# A nanobody against an alphaproteobacterial thioesterase domain

A leucine sits on a strand among acidic and basic side chains, offering a small nonpolar foothold on a largely polar surface. It belongs to our target, a thioesterase domain-containing protein from Alphaproteobacteria, and the binder is a nanobody. All structures here are modelled, so every effect on binding is a prediction rather than a measurement.

Target sequence: MSETTTGEAALKAARDTLATVFAPWIAALEIEALSADETGTDFRLPENVDLAHTGGVVCGQATASAADTCAVAALSAVNGRFRTCTTVDMTTHFIRPLKPGPVAIRVEVLSNGRRMAYVRVEMRAEGDTRLAFTATGAYAYLDG

Starting nanobody: EVQLVESGGGLVQAGGSLRLSCVASGITSGLNLMAWYRQPPGNERDWVATIGPYRILYADSVKGRFTVSRDNAKNTLYLQMNSLEPEDTATYYCWDFRRLIWGQGTLVTVSS

This is the structural model for those sequences.
């Protein structure tokens, strides 16, 4: 049986990465990988009232951290396993406030070369068609 | 053009069951990450359940009573609702995460 980067093995790689790779405060975000295919991975950032700042919306630190985290997990999905990597850069745009509630996150893998990978991240309140956050990022693989 | 069409709603007594369907038309790549939501009269839409190819998640309020499933050959998403309560009265919508489209909704009324 052949497994693909978009099937059950890809999703497992993303979930395993989320469970084992990140610092405890990132793991505490409880990000869930929900679906993976050859172009990217879908995630859910569950509702967490502790992520809202005094203005009552999810803080930008949480969404920026979730974006970087999901990008790494999505690369694990397309690679079928975690590959040690480092963030080279990430450019973020905070477009619309996110009220407390679950956040839908989509990471698209734009390019996945031998040494460098490039992603786009989009976030929306679940069920909202309007974009609330976007980012692009570059990642360097360190294992070869 | 891609459309989602829900059906199966109706009037049911408390304790009863209904099965909702959501048929996707005009698609060539199949269903992927989908959800059911509901909007009680005069209220905002509430999440009910999410189903991907390998994972299913449920809201606490429906866990154990509702079951989501899919038939990929028919591009159809199902919601089996058992042990219905008056608080389940709502218009039920399906949502496609990747295509960012809602269905038109189907009304479920649970009488006491």
């Amino acid at each position: 049986m052949s497994e693909t980067t978009t099937g059950e093995a890809a999703l497992k790689a993303a979930r395993d990465t989320l469970a084992t790779v990140f610092a405890p405060w990132i793991a505490a975000l409880e990000i869930e990988a929900l679906s993976a295919d050859e172009t990217g991975t879908d995630f859910r950032l569950p509702e967490n009232v502790d992520l809202a700042h005094t203005g009552g919306v999810v803080c930008g630190q949480a969404t920026a951290s979730a974006a970087d985290t999901c990008a790494v997990a999505a690369l694990s999905a397309v690679n079928g396993r975690f590959r040690t990597c480092t963030t080279v850069d990430m450019t973020t745009h905070f477009i619309r406030p996110l009220k407390p509630g679950p956040v839908a996150i989509r990471v698209e893998v734009l390019s996945n070369g031998r040494r460098m990978a490039y992603v786009r991240v989009e976030m929306r309140a679940e069920g909202d068609t309007r974009l609330a956050f976007t980012a692009t990022g570059a990642y360097a693989y360190l294992d070869g | 053009e891609v459309q989602l069409v829900e059906s199966g709603g109706g009037l049911v007594q408390a304790g009863g069951s209904l099965r909702l369907s959501c048929v996707a038309s005009g698609i060539t790549s199949g269903l992927n990450l989908m959800a059911w939501y509901r909007q009680p009269p005069g209220n905002e839409r509430d999440w009910v359940a999410t189903i991907g190819p390998y994972r299913i998640l449920y809201a606490d309020s429906v866990k154990g009573r509702f079951t989501v499933s899919r038939d990929n050959a028919k591009n159809t998403l199902y919601l089996q609702m058992n042990s219905l309560e008056p608080e389940d009265t709502a218009t039920y919508y399906c949502w496609d995460f990747r295509r960012l489209i809602w269905g038109q909704g189907t009304l479920v009324t649970v009488s006491s």

Numbering runs sequentially along each chain, not by an antibody scheme.

## Y54→K

The binder's Y54, in CDR2, rests against the target's G7 and E8. Bearing Y54→K, the binder is predicted to bind far less strongly, and no reliable pose emerges. Lysine might seem a natural partner for E8, but a flexible chain probably cannot replace a flat ring lying against glycine.

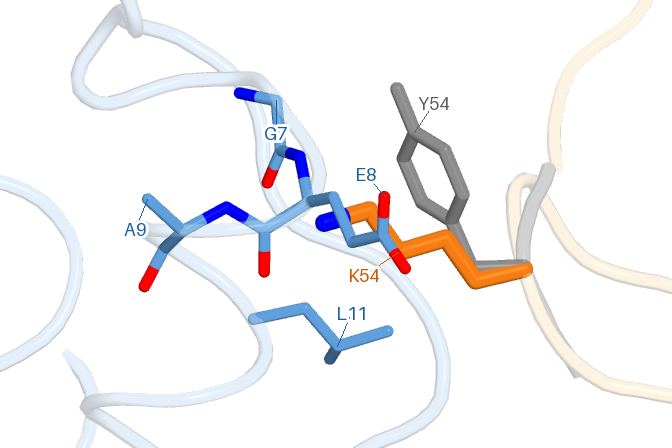
Y54→K laid onto the earlier pose near target G7, E8, A9 and L11, with the old side chain gray, the new one orange and target residues blue. Dashes in these pictures mark polar contacts in a single prediction; the discussion ignores those that don't recur across predictions.

## L57→G

Also in CDR2, the binder's L57 only grazes the target's L34 and R44. The complex with the L57→G variant is predicted to be far weaker than with the best design so far. Its pose is uncertain. Such light contacts hardly explain the loss, though glycine may loosen the binder's backbone.

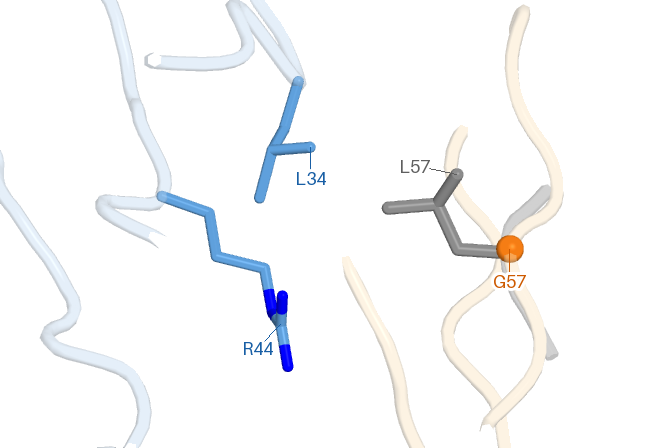
L57→G beside target L34 and R44.

## L100→H

In CDR3, the binder's L100 lies against the target's R124 and T129. The L100→H substitution sharply reduces predicted affinity and leaves the binder without a dependable placement. Arginine and threonine both have nonpolar portions, which leucine probably covers better than a polar ring does.

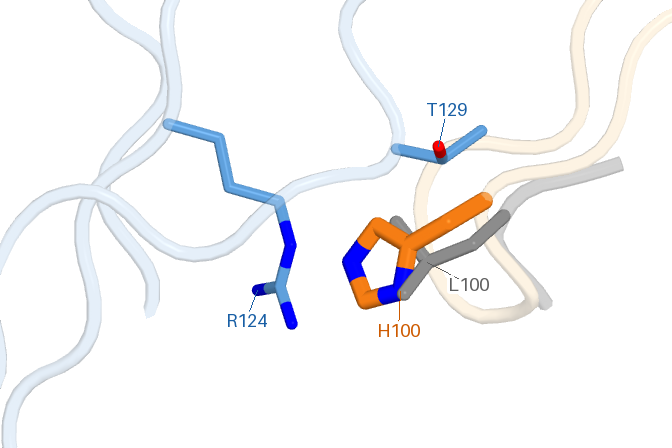
L100→H beside target R124 and T129.

## W95→L

The binder's W95, in CDR3, covers the target's loop residues G127 and T129. The computed effect of W95→L on binding is strongly unfavorable, with no settled pose. Leucine is still hydrophobic, but likely too small to span this stretch of loop.

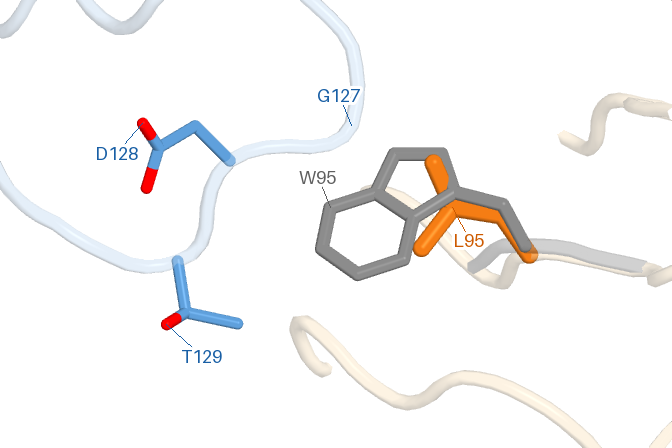
W95→L laid onto the earlier pose near target G127, D128 and T129.

## R98→H

The binder's R98, in CDR3, forms salt bridges with the target's D37 and D42 and sits close to its positive R106. According to the model, R98→H likely enhances binding.

The histidine hydrogen-bonds to D42 and R106 and lies against R106. Being mostly neutral and able to both donate and accept hydrogen bonds, it suits a patch of mixed charge. Relief from repulsion plausibly outweighs the lost salt bridges. This variant becomes the best design so far.

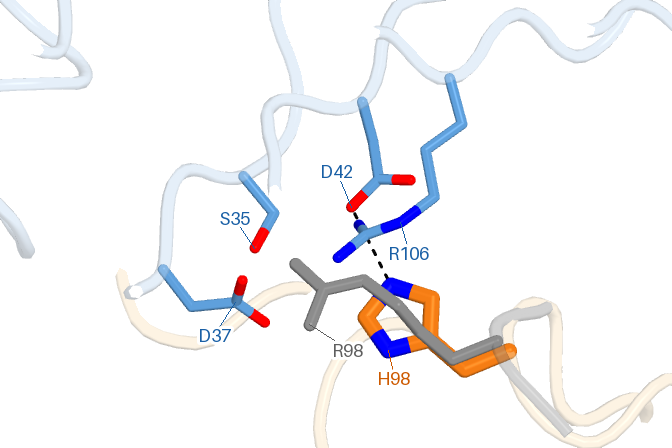
R98→H among target S35, D37, D42 and R106.

## L100→Q

With H98 in place, the binder's L100 still contacts the target's R124 and T129. Carrying L100→Q, the binder is expected to bind much less strongly, and the model cannot place it with confidence. Glutamine is close to leucine in size, which suggests that polarity is the difficulty.

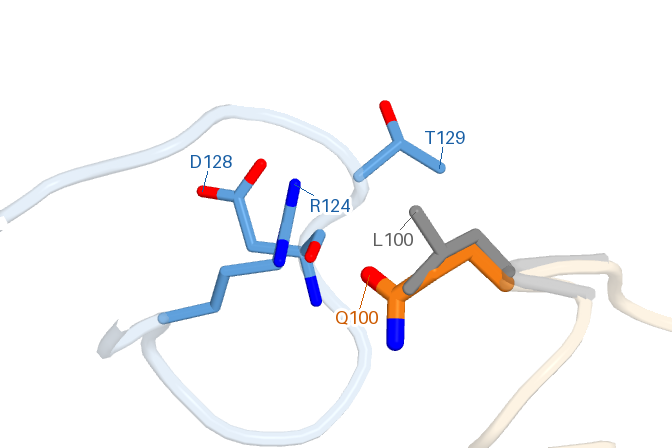
L100→Q laid onto the earlier pose near target R124, D128 and T129.

## T50→I

The binder's T50, in CDR2, just brushes the target's L34. The T50→I variant is predicted to form a tighter complex than the best design so far.

Isoleucine settles against the target's R44, and the binder's framework Y37 gains packing against the target's E126. It keeps threonine's branched shape while adding nonpolar reach, probably filling space beside the arginine's hydrocarbon stem. I50 is carried forward with H98.

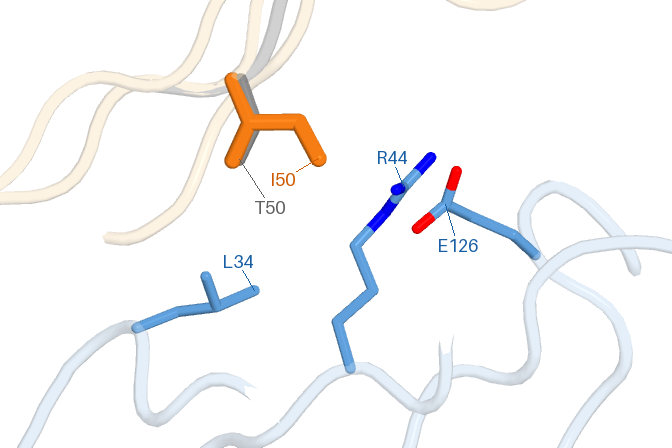
T50→I with target L34, R44 and E126.

## F97→S

The binder's F97, in CDR3, presses against the target's A104 and E126. The F97→S substitution greatly lowers modelled affinity, and no trustworthy pose remains. A small polar side chain presumably leaves the surface over A104 uncovered.

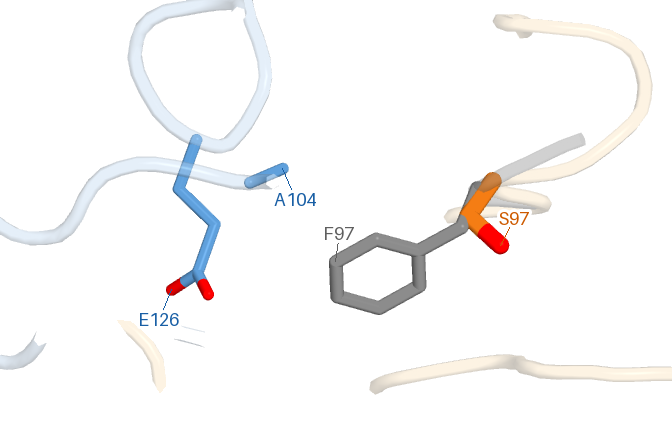
F97→S laid onto the earlier pose near target A104 and E126.

## G52→W

The binder's G52, in CDR2, makes only glancing contact with the target's L34. For G52→W, the predicted effect on binding is heavily unfavorable, and the docking is unresolved. Tryptophan could in principle cover a leucine, but there may be no room here, or the loop may need glycine's flexibility.

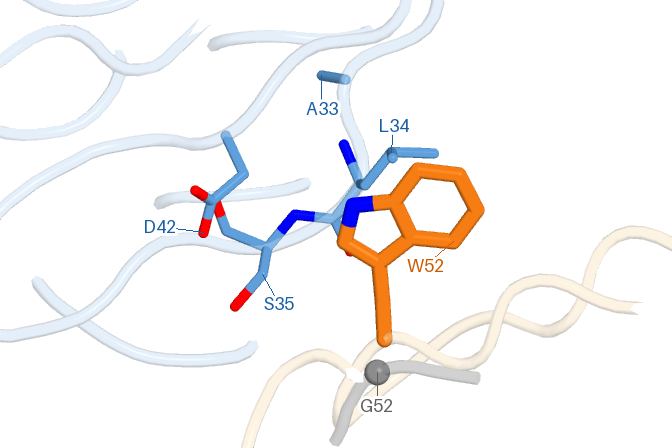
G52→W laid onto the earlier pose near target A33, L34, S35 and D42.

## L100→F

This mutation puts a nonpolar ring where the binder's L100 meets the target's R124 and T129. By the model's account, L100→F likely diminishes binding, though less drastically than the polar replacements.

Phenylalanine keeps both contacts, but the binder's N32 loses a hydrogen bond that it makes to the target's D37 in the best design so far. Nonpolar character seems to preserve the local fit, while the bulkier ring may shift the binder slightly.

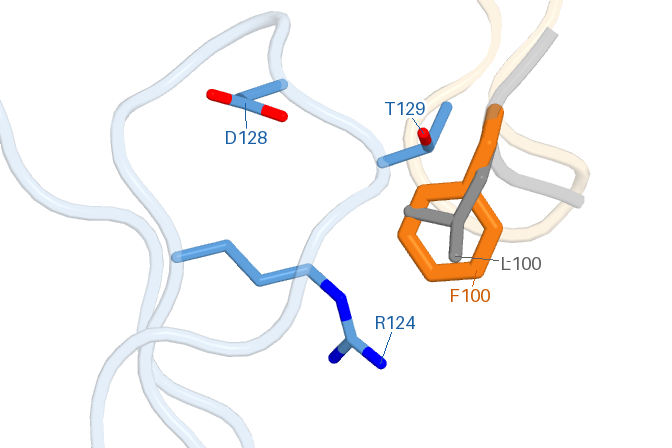
L100→F beside target R124, D128 and T129.

## L57→R

In the best design so far, the binder's L57 now sits firmly against the target's L34. With L57→R, the binder is predicted to hold the target far less strongly.

The arginine forms a salt bridge with the target's E32, but the binder's R55 loses both its own bridge to E32 and its hydrogen bond to the backbone of target A33. The arginines appear to compete, so a new salt bridge comes at the cost of established contacts, including leucine's packing.

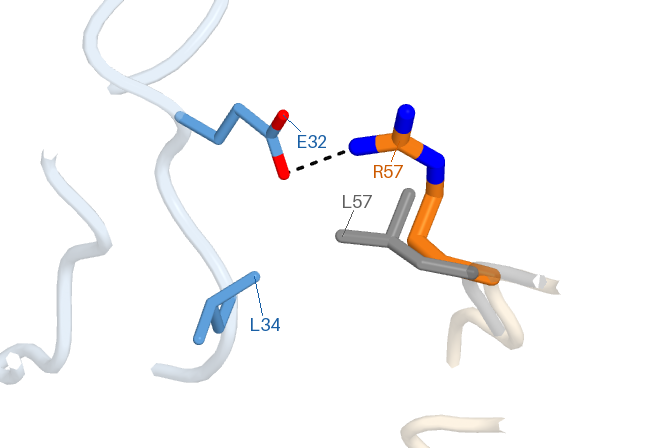
L57→R beside target E32 and L34.

## N32→Y

The binder's N32, in CDR1, hydrogen-bonds to the target's S35 and D37. The modelled complex with the N32→Y variant is much weaker than with the best design so far, and its geometry is unreliable. Tyrosine can also hydrogen-bond, but its hydroxyl probably reaches too far to replace the compact amide.

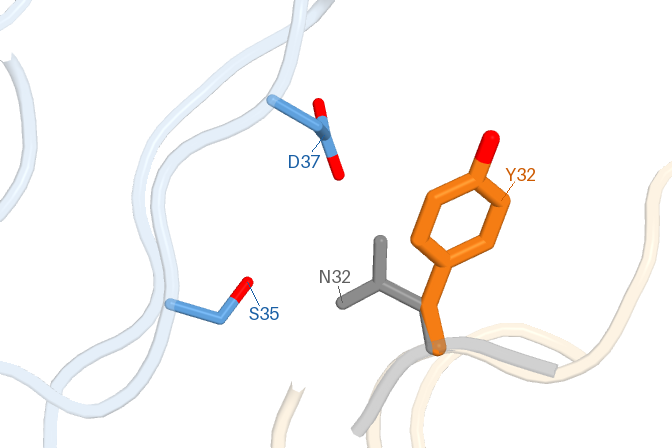
N32→Y beside target S35 and D37.

## R55→Y

The binder's R55, in CDR2, pairs with the target's E32, hydrogen-bonds to the A33 backbone and lies against the like-charged R15. The R55→Y substitution is roughly neutral for predicted affinity.

Tyrosine hydrogen-bonds to E32 and rests on R15 and L34, while the binder's L57 loses its packing on L34. Less repulsion and new ring contact seem to balance what is given up. The best design so far keeps R55.

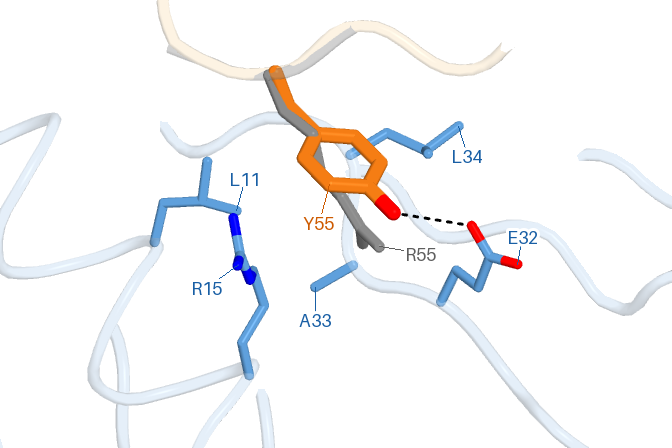
R55→Y among target L11, R15, E32, A33 and L34.

## F97→M

Here methionine replaces the binder's F97 ring, which contacts the target's A104 and E126. The expected effect of F97→M on binding is very unfavorable, and no convincing pose is found. Hydrophobicity alone seems insufficient, so the ring's flat, rigid shape probably matters.

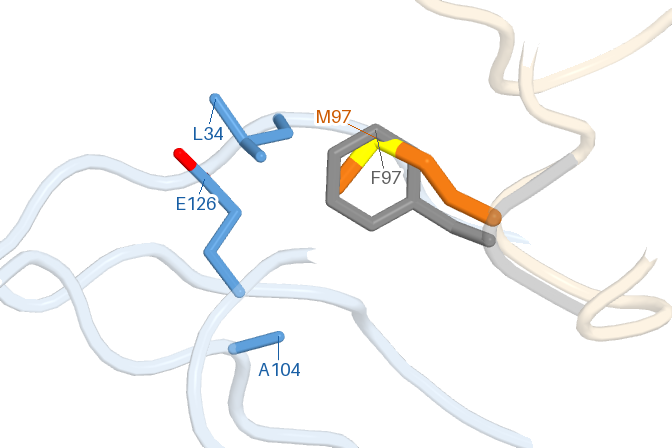
F97→M near target L34, A104 and E126.

## F97→Y

This mutation adds a hydroxyl to the binder's F97 where it meets the target's A104 and E126. The model indicates that F97→Y likely diminishes binding by a wide margin.

The ring keeps both contacts and adds a hydrogen bond to E126. Elsewhere, the binder's R55 loses its salt bridge to target E32, and its H98 no longer packs against target R106. Accommodating the hydroxyl may pull the wider interface out of alignment.

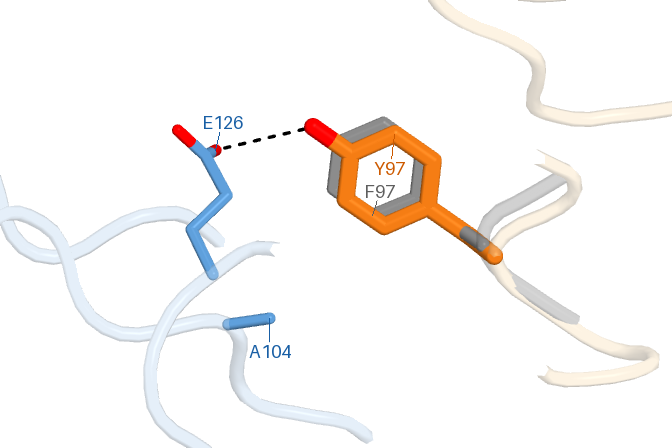
F97→Y beside target A104 and E126.

## L100→E

This variant places a negative charge at the binder's L100, against the target's R124 and T129. Bearing L100→E, the binder is predicted to bind far more weakly, with no well-defined pose. A salt bridge to R124 looks possible on paper, but as with histidine and glutamine, losing nonpolar cover probably dominates.

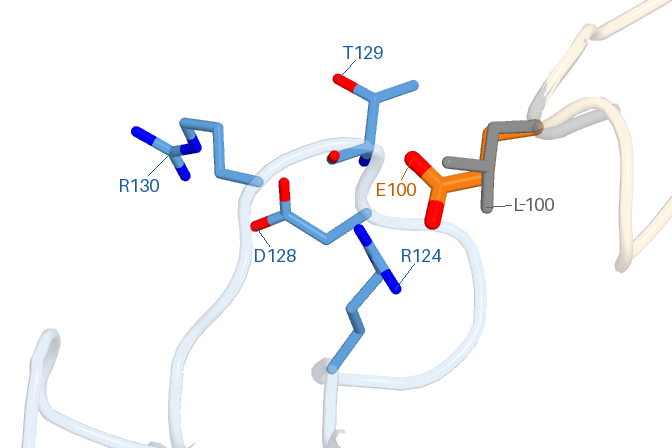
L100→E laid onto the earlier pose near target R124, D128, T129 and R130.

## W95→F

A smaller aromatic ring replaces the binder's W95 over the target's G127 and T129. The W95→F substitution steeply reduces computed affinity and leaves the binder's position in doubt. Taken with the leucine result, this suggests that the position needs the full breadth of tryptophan's fused rings.

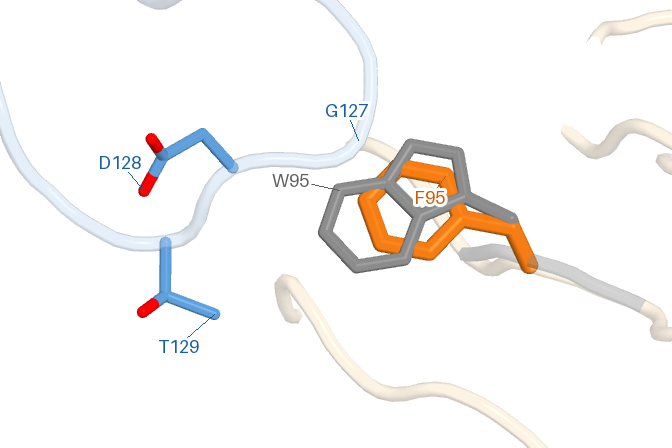
W95→F laid onto the earlier pose near target G127, D128 and T129.

## The final design

The best design overall carries T50→I/R98→H. It is predicted to bind far better than the starting nanobody, and its interface is modelled with confidence.

Final nanobody: EVQLVESGGGLVQAGGSLRLSCVASGITSGLNLMAWYRQPPGNERDWVAIIGPYRILYADSVKGRFTVSRDNAKNTLYLQMNSLEPEDTATYYCWDFHRLIWGQGTLVTVSS

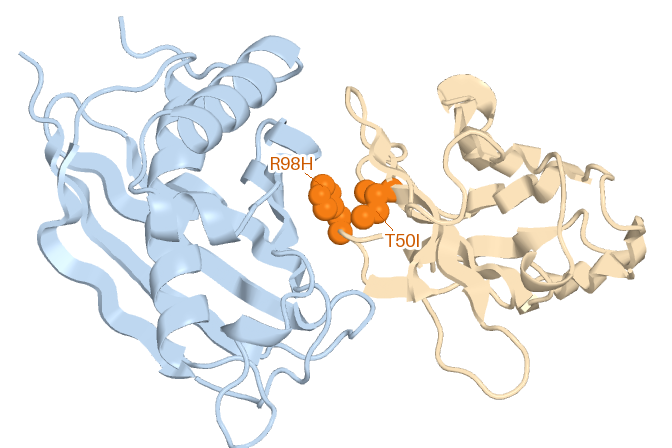
The whole final complex, with the target pale blue, the binder pale orange and side chains that differ from the start as orange spheres.

## What this target wants from a binder

Around the target's A104 and its R124 to T129 stretch, the predictions favor closely fitted hydrophobic side chains: tryptophan at binder position 95, phenylalanine at 97 and leucine at 100. The binder's framework Y37 and W102 add hydrogen bonds and packing there, though neither was varied.

Across the target's charged strands, they favor histidine at binder position 98, between D42 and R106, and isoleucine at 50, against R44. The binder's compact N32 suits target S35 and D37, while its L33 and L57 cover target L34. In CDR2, the predictions also favor keeping glycine at 52 and tyrosine at 54, whereas 55 accepts arginine or tyrosine.

They argue against polar side chains at 100, shrinking 95, adding bulk at 32 or 52, and even close substitutes at 97. Above all, a charge or hydroxyl should not be added merely because a partner is nearby: on this surface, a new polar bond can accompany weaker predicted binding when established contacts are lost.